The target was the P2-like prophage tail protein X-like protein from Pseudomonadota.

Target sequence: MATYRAKEGEMVDEICQLYYGRTQGVVERVYAANRGLAALGPRLPAGTLVELPEVEGEVVESRRVKVPWSQEQ

Starting antibody Fv, with each chain numbered sequentially: VH: QVQLVQSGAEVKKPGASVKVSCKASGYTSTDYHIHWVRQAPGQGLEWMGYIFFKFSVTKYNEKFKGKATMTSDTSASTAYMELSSLRSDDTAVYYCARSDLIGFSFEYWGQGTTVTVSS VL: DIVMTQSPSTLSASVGDRVTITCKASQSVSIYVAWYQQKPGKAPKLLISDATNLQSGVPSRFSGSGSGTEFTLTISSLQPDDFATYFCQQEKSNPLTFGQGTKLEIK

Predicted complex (target, then binder):
Amino acid sequence: MATYRAKEGEMVDEICQLYYGRTQGVVERVYAANRGLAALGPRLPAGTLVELPEVEGEVVESRRVKVPWSQEQ
Amino acid sequence: QVQLVQSGAEVKKPGASVKVSCKASGYTSTDYHIHWVRQAPGQGLEWMGYIFFKFSVTKYNEKFKGKATMTSDTSASTAYMELSSLRSDDTAVYYCARSDLIGFSFEYWGQGTTVTVSS
Amino acid sequence: DIVMTQSPSTLSASVGDRVTITCKASQSVSIYVAWYQQKPGKAPKLLISDATNLQSGVPSRFSGSGSGTEFTLTISSLQPDDFATYFCQQEKSNPLTFGQGTKLEIK
Repeated sequence: MATYRAKEGEMVDEICQLYYGRTQGVVERVYAANRGLAALGPRLPAGTLVELPEVEGEVVESRRVKVPWSQEQ
Repeated sequence: QVQLVQSGAEVKKPGASVKVSCKASGYTSTDYHIHWVRQAPGQGLEWMGYIFFKFSVTKYNEKFKGKATMTSDTSASTAYMELSSLRSDDTAVYYCARSDLIGFSFEYWGQGTTVTVSS
Repeated sequence: DIVMTQSPSTLSASVGDRVTITCKASQSVSIYVAWYQQKPGKAPKLLISDATNLQSGVPSRFSGSGSGTEFTLTISSLQPDDFATYFCQQEKSNPLTFGQGTKLEIK
């Protein structure tokens, strides 16, 4: 379990993408771990603490390598 | 003791690319960001983006998308930044720095890597 | 992008002086400002986080204050080791941005 402090206007799915490398199967887990988070609206105020649960069974690639030419084209 | 050690200075010609490394040691958690910050000669500090070391997930400053590519090798405890299509105004010192997930203040910094681009 | 504007750009002072450096944000950054010290040829060193929180190992003569759009770094009694360049940084919003720096020189 990790704790993330949101920057202004960050959204839960964006945080999931940045932390887990995906939103699929994790956004619901994050909302379940953070009572009242959905009530803050889609864009979080700066300073909002978001608990990030460990997700079992599916592992994002442990090393992410970008090929520079493939991203700029 | 947390330490970030960067690769050595580089001299490159315009159009080339360079890959700077940042080796992390002295801590047991992978729940942190490695940020890259540049400082052109006689200039201030400019945030380029970060990589989340545990899953190698990146966030770029839009200004540097297409110029910089950040990667990591968790087994080697090393983050990398590659600069492509180098121009003379890419001449700068490039720092890596670490933050945890709660604070984005940079408590630990590498020693800096000087990249000089000249014809 | 949130612009951080420091003043003054250069400050001359003597050992023992009280020194104040200011940083203005183009929009509210709440308390999410850090201050760094940088000496020539060296990486920046974190002094203050969240506007007022003194980092471990930083001398107590350093203090920070402010919230919203205006922030100050104060050195209560300047020492020889304090002649350096100082940067503020906002950490409220991406992209993270730094002030342009204040060079503190011997008078």

Every structure and every effect on binding described here was predicted by computer, and none was measured.

## Variant 1: heavy position 56

Heavy Ser56 to Gly, in CDR-H2, was predicted to leave binding about the same. The serine had only grazed target Ser62, and the glycine made no consistent contact with the target. This side chain apparently contributed little, so little was lost by removing it. The starting design remained the baseline.

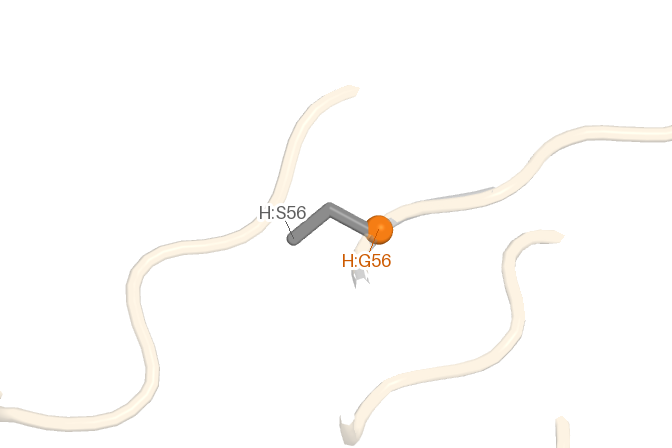
Heavy Ser56 to Gly, with the old binder laid onto the new pose, the old residue in gray and the new in orange; target residues, blue in other close-ups, were too distant to draw. Each close-up shows one of several predicted models, with close polar atoms joined by dashes; the text counts only contacts that most of the models share.

## Variant 2: heavy position 55

Heavy Phe55 to Asn, also in CDR-H2, was predicted to improve binding. The phenyl ring had rested against target Tyr19, Tyr20 and Val60. Asparagine instead formed hydrogen bonds to the backbone of target Leu18 and Tyr19, near the end of a helix.

Helix ends often expose backbone groups that lack partners within the helix. A small amide can satisfy them and a phenyl ring cannot, which plausibly explained the gain. This variant became the baseline.

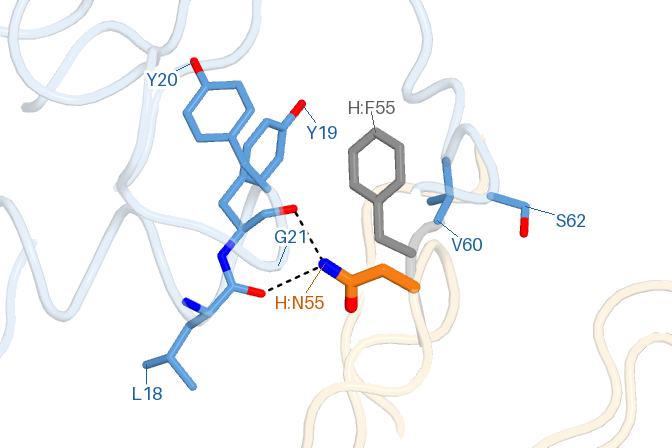
Heavy Phe55 to Asn, beside target Leu18, Tyr19, Tyr20 and Val60.

## Variant 3: light position 32

With light Tyr32 to Thr, in CDR-L1, the modelled interaction got weaker. The tyrosine had lain against target Arg5 and Ala46. The variant could not be placed reliably on the target, so its contacts were unknown, but threonine was probably too short to cover the same surface. Light Tyr32 was kept.

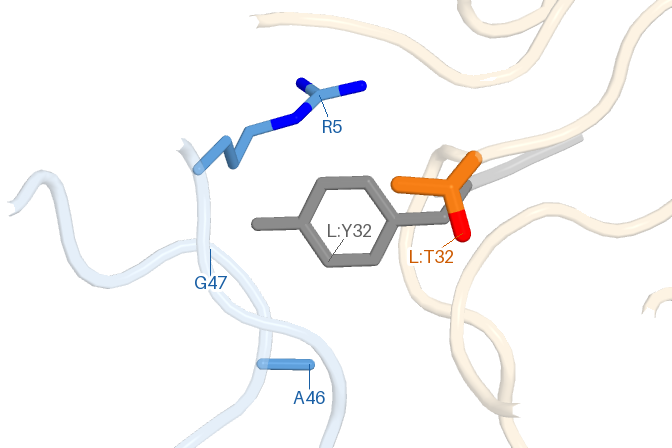
Light Tyr32 to Thr, with target Arg5, Ala46 and Gly47.

## Variant 4: light position 91

Light Glu91 to Asp, in CDR-L3, was predicted to boost binding. Both acids formed a salt bridge with target Arg5, so the type of contact did not explain the difference. Aspartate is shorter by a methylene group and has less flexibility to lose on binding, and it may have held the charge in a better position. The substitution was carried forward.

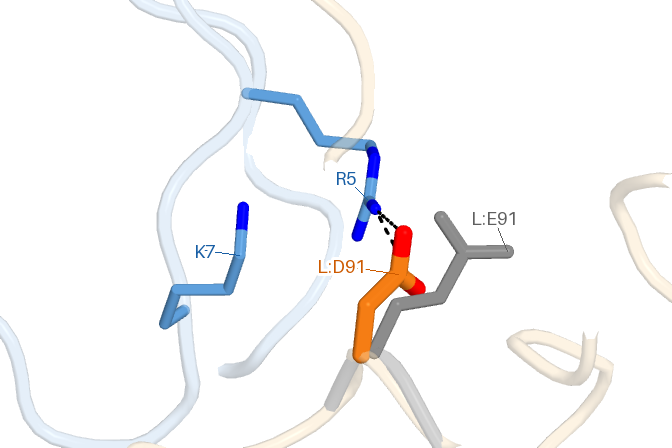
Light Glu91 to Asp, near target Arg5 and Lys7.

## Variant 5: heavy positions 31 and 102

Heavy Asp31 to Arg in CDR-H1, combined with heavy Ile102 to Leu in CDR-H3, left the modelled interaction essentially unchanged. Arginine preserved the hydrogen bond to target Tyr19 and also leaned against that residue. Leucine, like isoleucine, touched target Thr3 and made a backbone hydrogen bond with target Arg5. Elsewhere, light Asp91 gained a backbone hydrogen bond with the same arginine.

Both positions seemed tolerant, although opposing effects could have cancelled. Neither substitution was adopted.

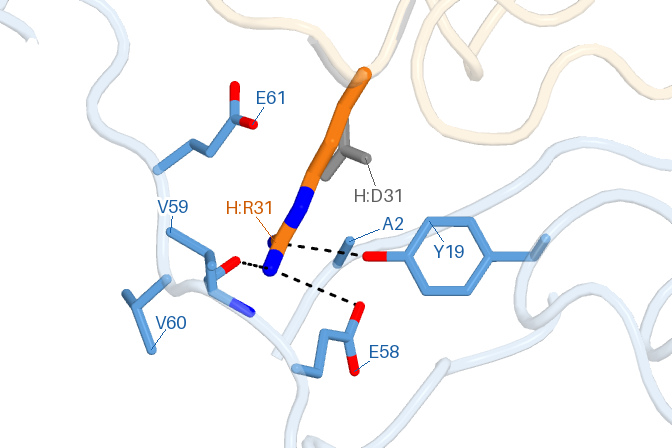
Heavy Asp31 to Arg, with the old binder laid onto the new pose, near target Ala2, Tyr19 and Glu58 through Glu61.

## Variant 6: heavy position 57

Heavy Val57 to Phe, in CDR-H2, was predicted to impair binding. Valine had sat against target Leu18, and the larger ring reached target Gln17 as well. Heavy Phe52 also came into contact with target Leu18, while a salt bridge between heavy Lys59 and target Glu14 disappeared.

The added bulk may have altered how the loop sat on the helix, giving more contact but a poorer fit. The baseline retained valine.

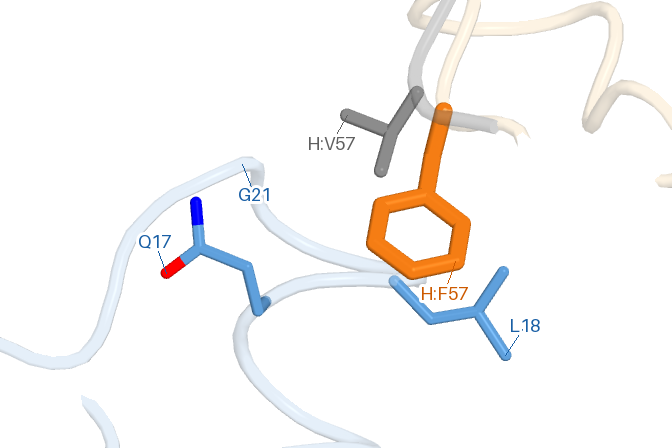
Heavy Val57 to Phe, alongside target Gln17, Leu18 and Gly21.

## Variant 7: heavy position 50

The modelled interaction became much weaker with heavy Tyr50 to Met, in CDR-H2. Tyrosine had only brushed target Leu18, and methionine only brushed target Lys7. The salt bridge from heavy Lys59 to target Glu14 was lost, but contacts appeared between heavy Phe104 and target Tyr4, light Asp91 and target Arg5, and light Asn94 and target Lys7.

These changes did not readily account for so large a penalty. The ring may have supported neighbouring binder residues, a role that target contacts would not reveal. The substitution was dropped.

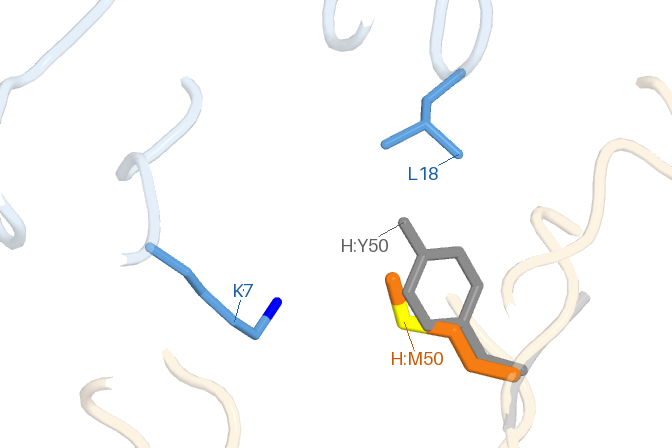
Heavy Tyr50 to Met, with target Lys7 and Leu18.

## Variant 8: heavy position 55

Heavy Asn55 to Trp was predicted to diminish binding. Tryptophan kept a hydrogen bond to the backbone of target Tyr19 and spread over target Tyr19, Tyr20 and Gly21, but lacked the bond to target Leu18. Light Asp91 gained a backbone hydrogen bond with target Arg5.

Asparagine had now outperformed both phenylalanine and tryptophan, suggesting that this helix end suited a compact polar group better than a broad aromatic surface. Heavy Asn55 stayed.

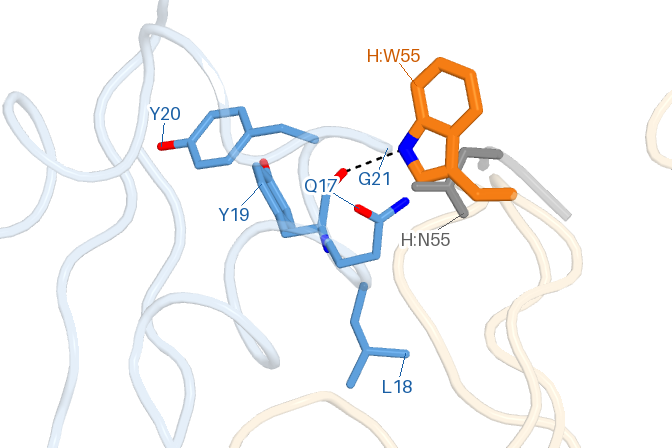
Heavy Asn55 to Trp, beside target residues Gln17 through Gly21.

## Variant 9: heavy position 101

Heavy Leu101 to Ile, in CDR-H3, weakened the modelled interaction. Leucine had nestled against target Tyr4 and Tyr19 while its backbone hydrogen-bonded to the backbone of target Arg5, in a strand. Isoleucine touched target Thr3 and Tyr19, losing both the Tyr4 contact and the backbone bond. Light Tyr32 also lost touch with target Ala46.

These side chains are isomers, so shape was the likely cause. Isoleucine branches right beside the backbone, which may have hindered pairing with the strand. Leucine was retained.

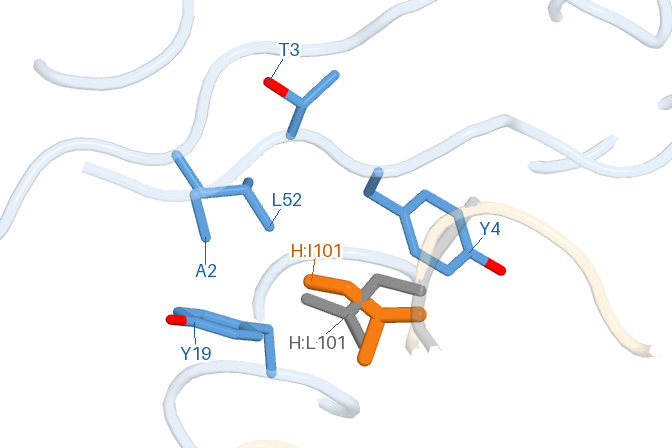
Heavy Leu101 to Ile, among target Thr3, Tyr4 and Tyr19.

## Variant 10: heavy position 102

Predicted binding held about steady with heavy Ile102 to Met. Methionine maintained the contact with target Thr3 and the backbone hydrogen bond with target Arg5, and extended to target Leu49 without evident benefit. Together with the earlier leucine, this suggested that several aliphatic or flexible hydrophobic shapes could serve here. The baseline did not change.

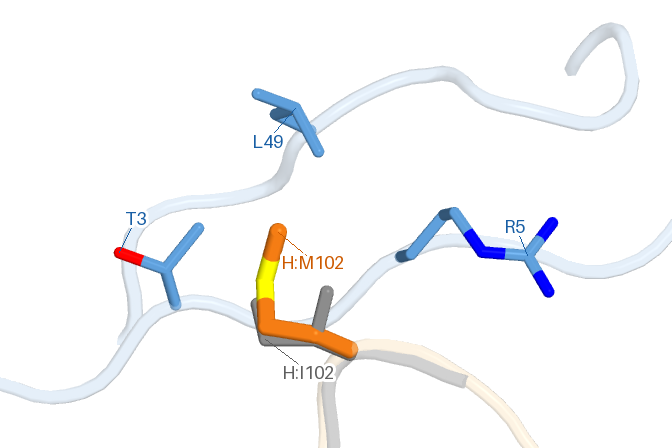
Heavy Ile102 to Met, with target Thr3, Arg5 and Leu49.

## Variant 11: heavy position 101 and light position 93

Heavy Leu101 to Pro, together with light Ser93 to Thr in CDR-L3, was predicted to impair binding severely. Proline still met target Tyr4 and kept the backbone bond with target Arg5, but no longer reached target Tyr19. Threonine, like the serine before it, made only glancing contact with target Lys7 and Glu8.

Proline was the likelier cause, given the lost packing and the constraint its ring places on a loop, but the pair did not isolate its effect. Both substitutions were discarded.

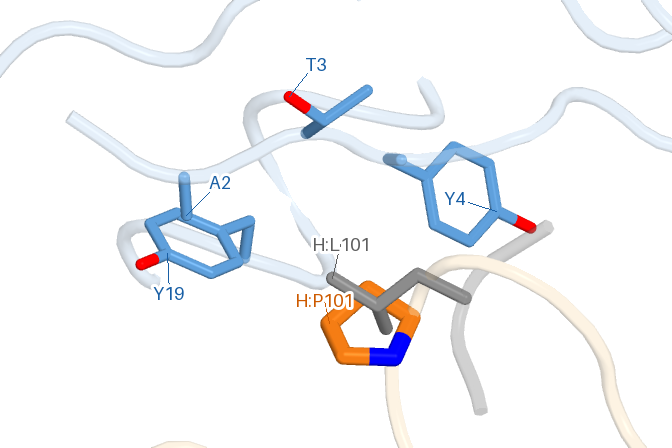
Heavy Leu101 to Pro, near target Ala2, Thr3, Tyr4 and Tyr19.

## Variant 12: heavy position 101

With heavy Leu101 to Phe, the modelled interaction got far weaker. The ring contacted target Ala2, Thr3 and Leu52 in addition to Tyr4 and Tyr19, yet the backbone bond with target Arg5 was gone. Heavy Ile102 lost its own backbone bond with that arginine, although light Asp91 gained one, and the salt bridge from heavy Lys59 to target Glu14 broke.

The larger side chain probably held CDR-H3 away from the strand, at a cost that extra packing could not repay. The baseline again kept leucine.

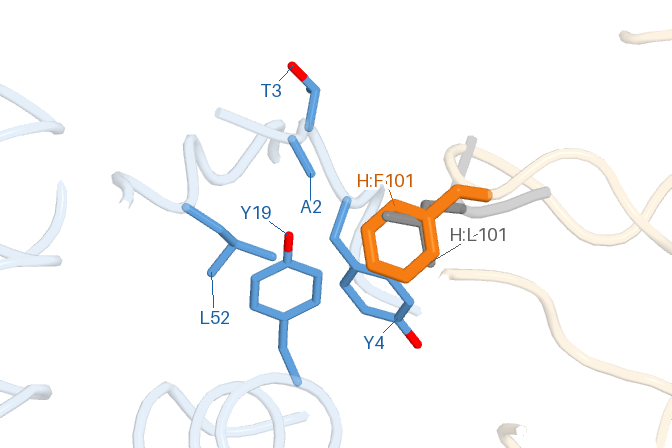
Heavy Leu101 to Phe, among target Ala2, Thr3, Tyr4, Tyr19 and Leu52.

## Variant 13: heavy position 101 and light position 91

Pairing heavy Leu101 to Lys with light Asp91 to Leu was predicted to diminish binding greatly. No trustworthy pose emerged, so only the old contacts could guide interpretation. Lysine put a charge where leucine had lain against target Tyr4 and Tyr19, and the new light-chain leucine could not form a salt bridge with target Arg5. Either change could have been costly, and neither was carried forward.

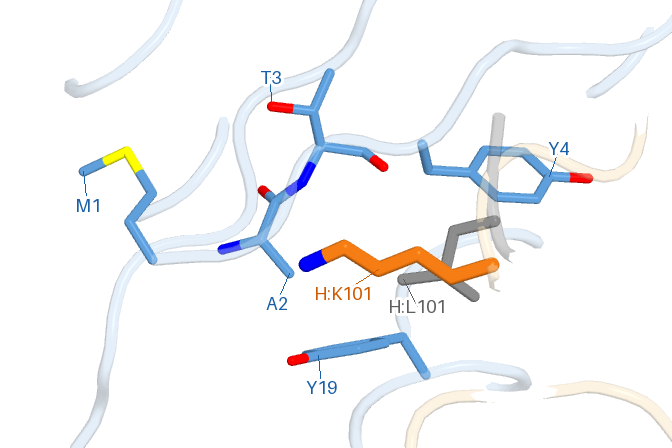
Heavy Leu101 to Lys, with the variant laid onto the earlier design's pose, near target Met1 through Tyr4 and Tyr19.

## Variant 14: light position 92

Light Lys92 to Tyr, in CDR-L3, made the modelled interaction stronger. Lysine had paired backbone to backbone with target Glu8 and rested against target Glu8 and Ala46. Tyrosine preserved all of this and added a further hydrogen bond to the glutamate.

Although lysine beside glutamate might look ideal, no salt bridge had been seen between them. The stiffer tyrosine may have offered a better placed donor and a firmer surface for these target loops. This variant became the baseline.

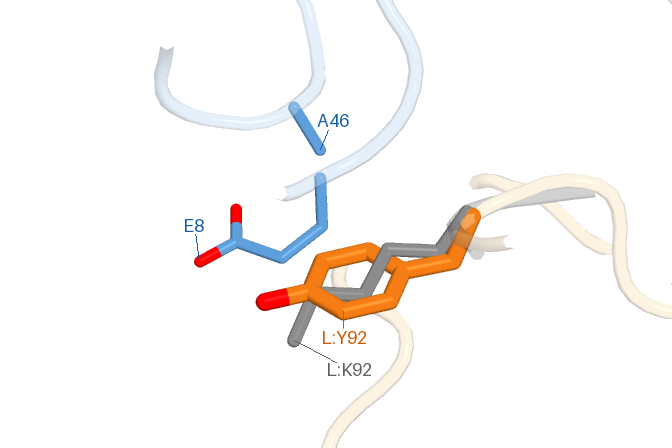
Light Lys92 to Tyr, beside target Glu8 and Ala46.

## Variant 15: heavy position 50

Heavy Tyr50 to Ile was predicted to impair binding. The marginal contact with target Leu18 vanished, isoleucine found no stable partner on the target, and the pose shifted. Heavy Asn55 moved its hydrogen bond from the backbone of target Tyr19 to that of Tyr20, and heavy Phe52 met target Leu18. Heavy Asp31 lost its hydrogen bond to target Tyr19, and heavy Lys54 its salt bridge with target Glu58.

Both replacements of this tyrosine had fared poorly, consistent with an indirect role in shaping the binding surface. It stayed in the baseline.

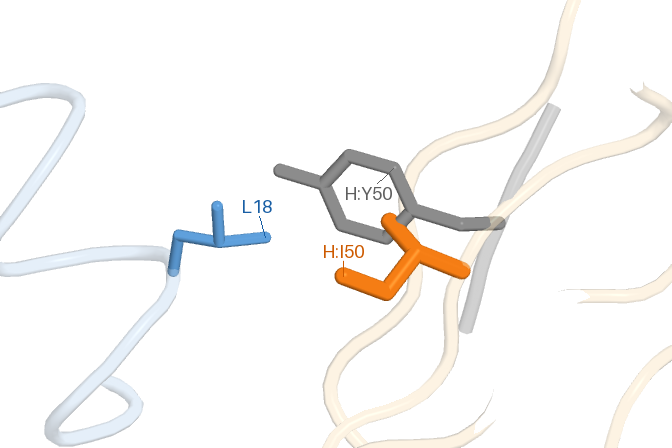
Heavy Tyr50 to Ile, with target Leu18.

## Variant 16: heavy position 103 and light position 94

Heavy Gly103 to Ser in CDR-H3, with light Asn94 to Tyr in CDR-L3, was predicted to boost binding. Serine, like glycine, only skimmed target Arg5. The asparagine had scarcely reached target Lys7 and Glu10, whereas tyrosine lay against both and hydrogen-bonded to target Tyr4.

Heavy Ile102 gained packing against target Arg5, as did heavy Phe104 against target Tyr4. Light Leu96 lost contact with target Lys7, and the salt bridge from heavy Lys59 to target Glu14 disappeared, suggesting that this bridge was dispensable. The tyrosine offered the more visible explanation, but neither substitution was tested alone. Both were kept.

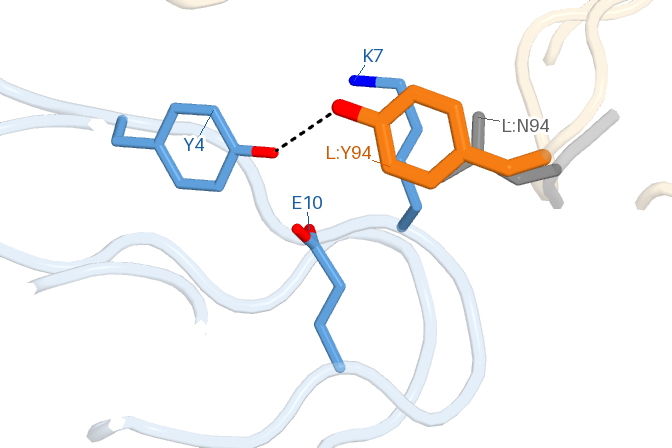
Light Asn94 to Tyr, with target Tyr4, Lys7 and Glu10.

## The resulting design

Variant 16 was the best overall and was predicted to bind far better than the starting design. It carried heavy Phe55 to Asn and Gly103 to Ser, along with light Glu91 to Asp, Lys92 to Tyr and Asn94 to Tyr. Its interface was modelled with confidence.

Final sequence: VH: QVQLVQSGAEVKKPGASVKVSCKASGYTSTDYHIHWVRQAPGQGLEWMGYIFFKNSVTKYNEKFKGKATMTSDTSASTAYMELSSLRSDDTAVYYCARSDLISFSFEYWGQGTTVTVSS VL: DIVMTQSPSTLSASVGDRVTITCKASQSVSIYVAWYQQKPGKAPKLLISDATNLQSGVPSRFSGSGSGTEFTLTISSLQPDDFATYFCQQDYSYPLTFGQGTKLEIK

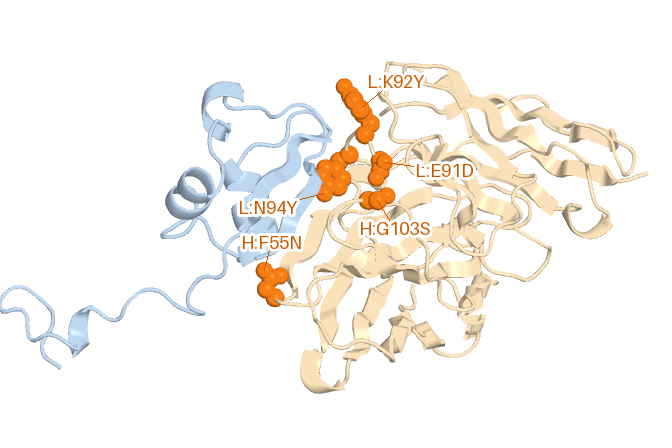
The whole final complex, with the target in pale blue, the binder in pale orange and the side chains that differ from the start as orange spheres.

## What the predictions favored

Along the target strand from Thr3 to Arg5, the predictions favored backbone pairing with CDR-H3, supported by well-fitted hydrophobic side chains. Leucine was preferred at heavy 101, where it reached target Tyr4 and Tyr19 while preserving that pairing. Heavy 102 accepted isoleucine, methionine and, in a paired substitution, leucine. Heavy Phe104 covered target Tyr4 and Lys7, though it was never varied.

In the light chain, the favored design met target Arg5 with the acids Asp50 and Asp91 and the ring of Tyr32, with aspartate preferred to glutamate at 91. Tyrosines at light 92 and 94 combined packing with hydrogen bonds around the target loop from Lys7 to Glu10, although the latter was assessed only alongside heavy Ser103.

At the target helix, the predictions favored compact side chains: asparagine at heavy 55 for the exposed backbone and valine at heavy 57 against target Leu18. Heavy Asp31, Phe52 and Lys54 completed the contacts around target Tyr19.

The changes to avoid, on these predictions, were large aromatics at heavy 55, 57 or 101, even a modest reshaping of heavy Leu101, and removal of the ring from light Tyr32 or heavy Tyr50. Extra packing was a poor trade when it displaced hydrogen bonds to the target's backbone.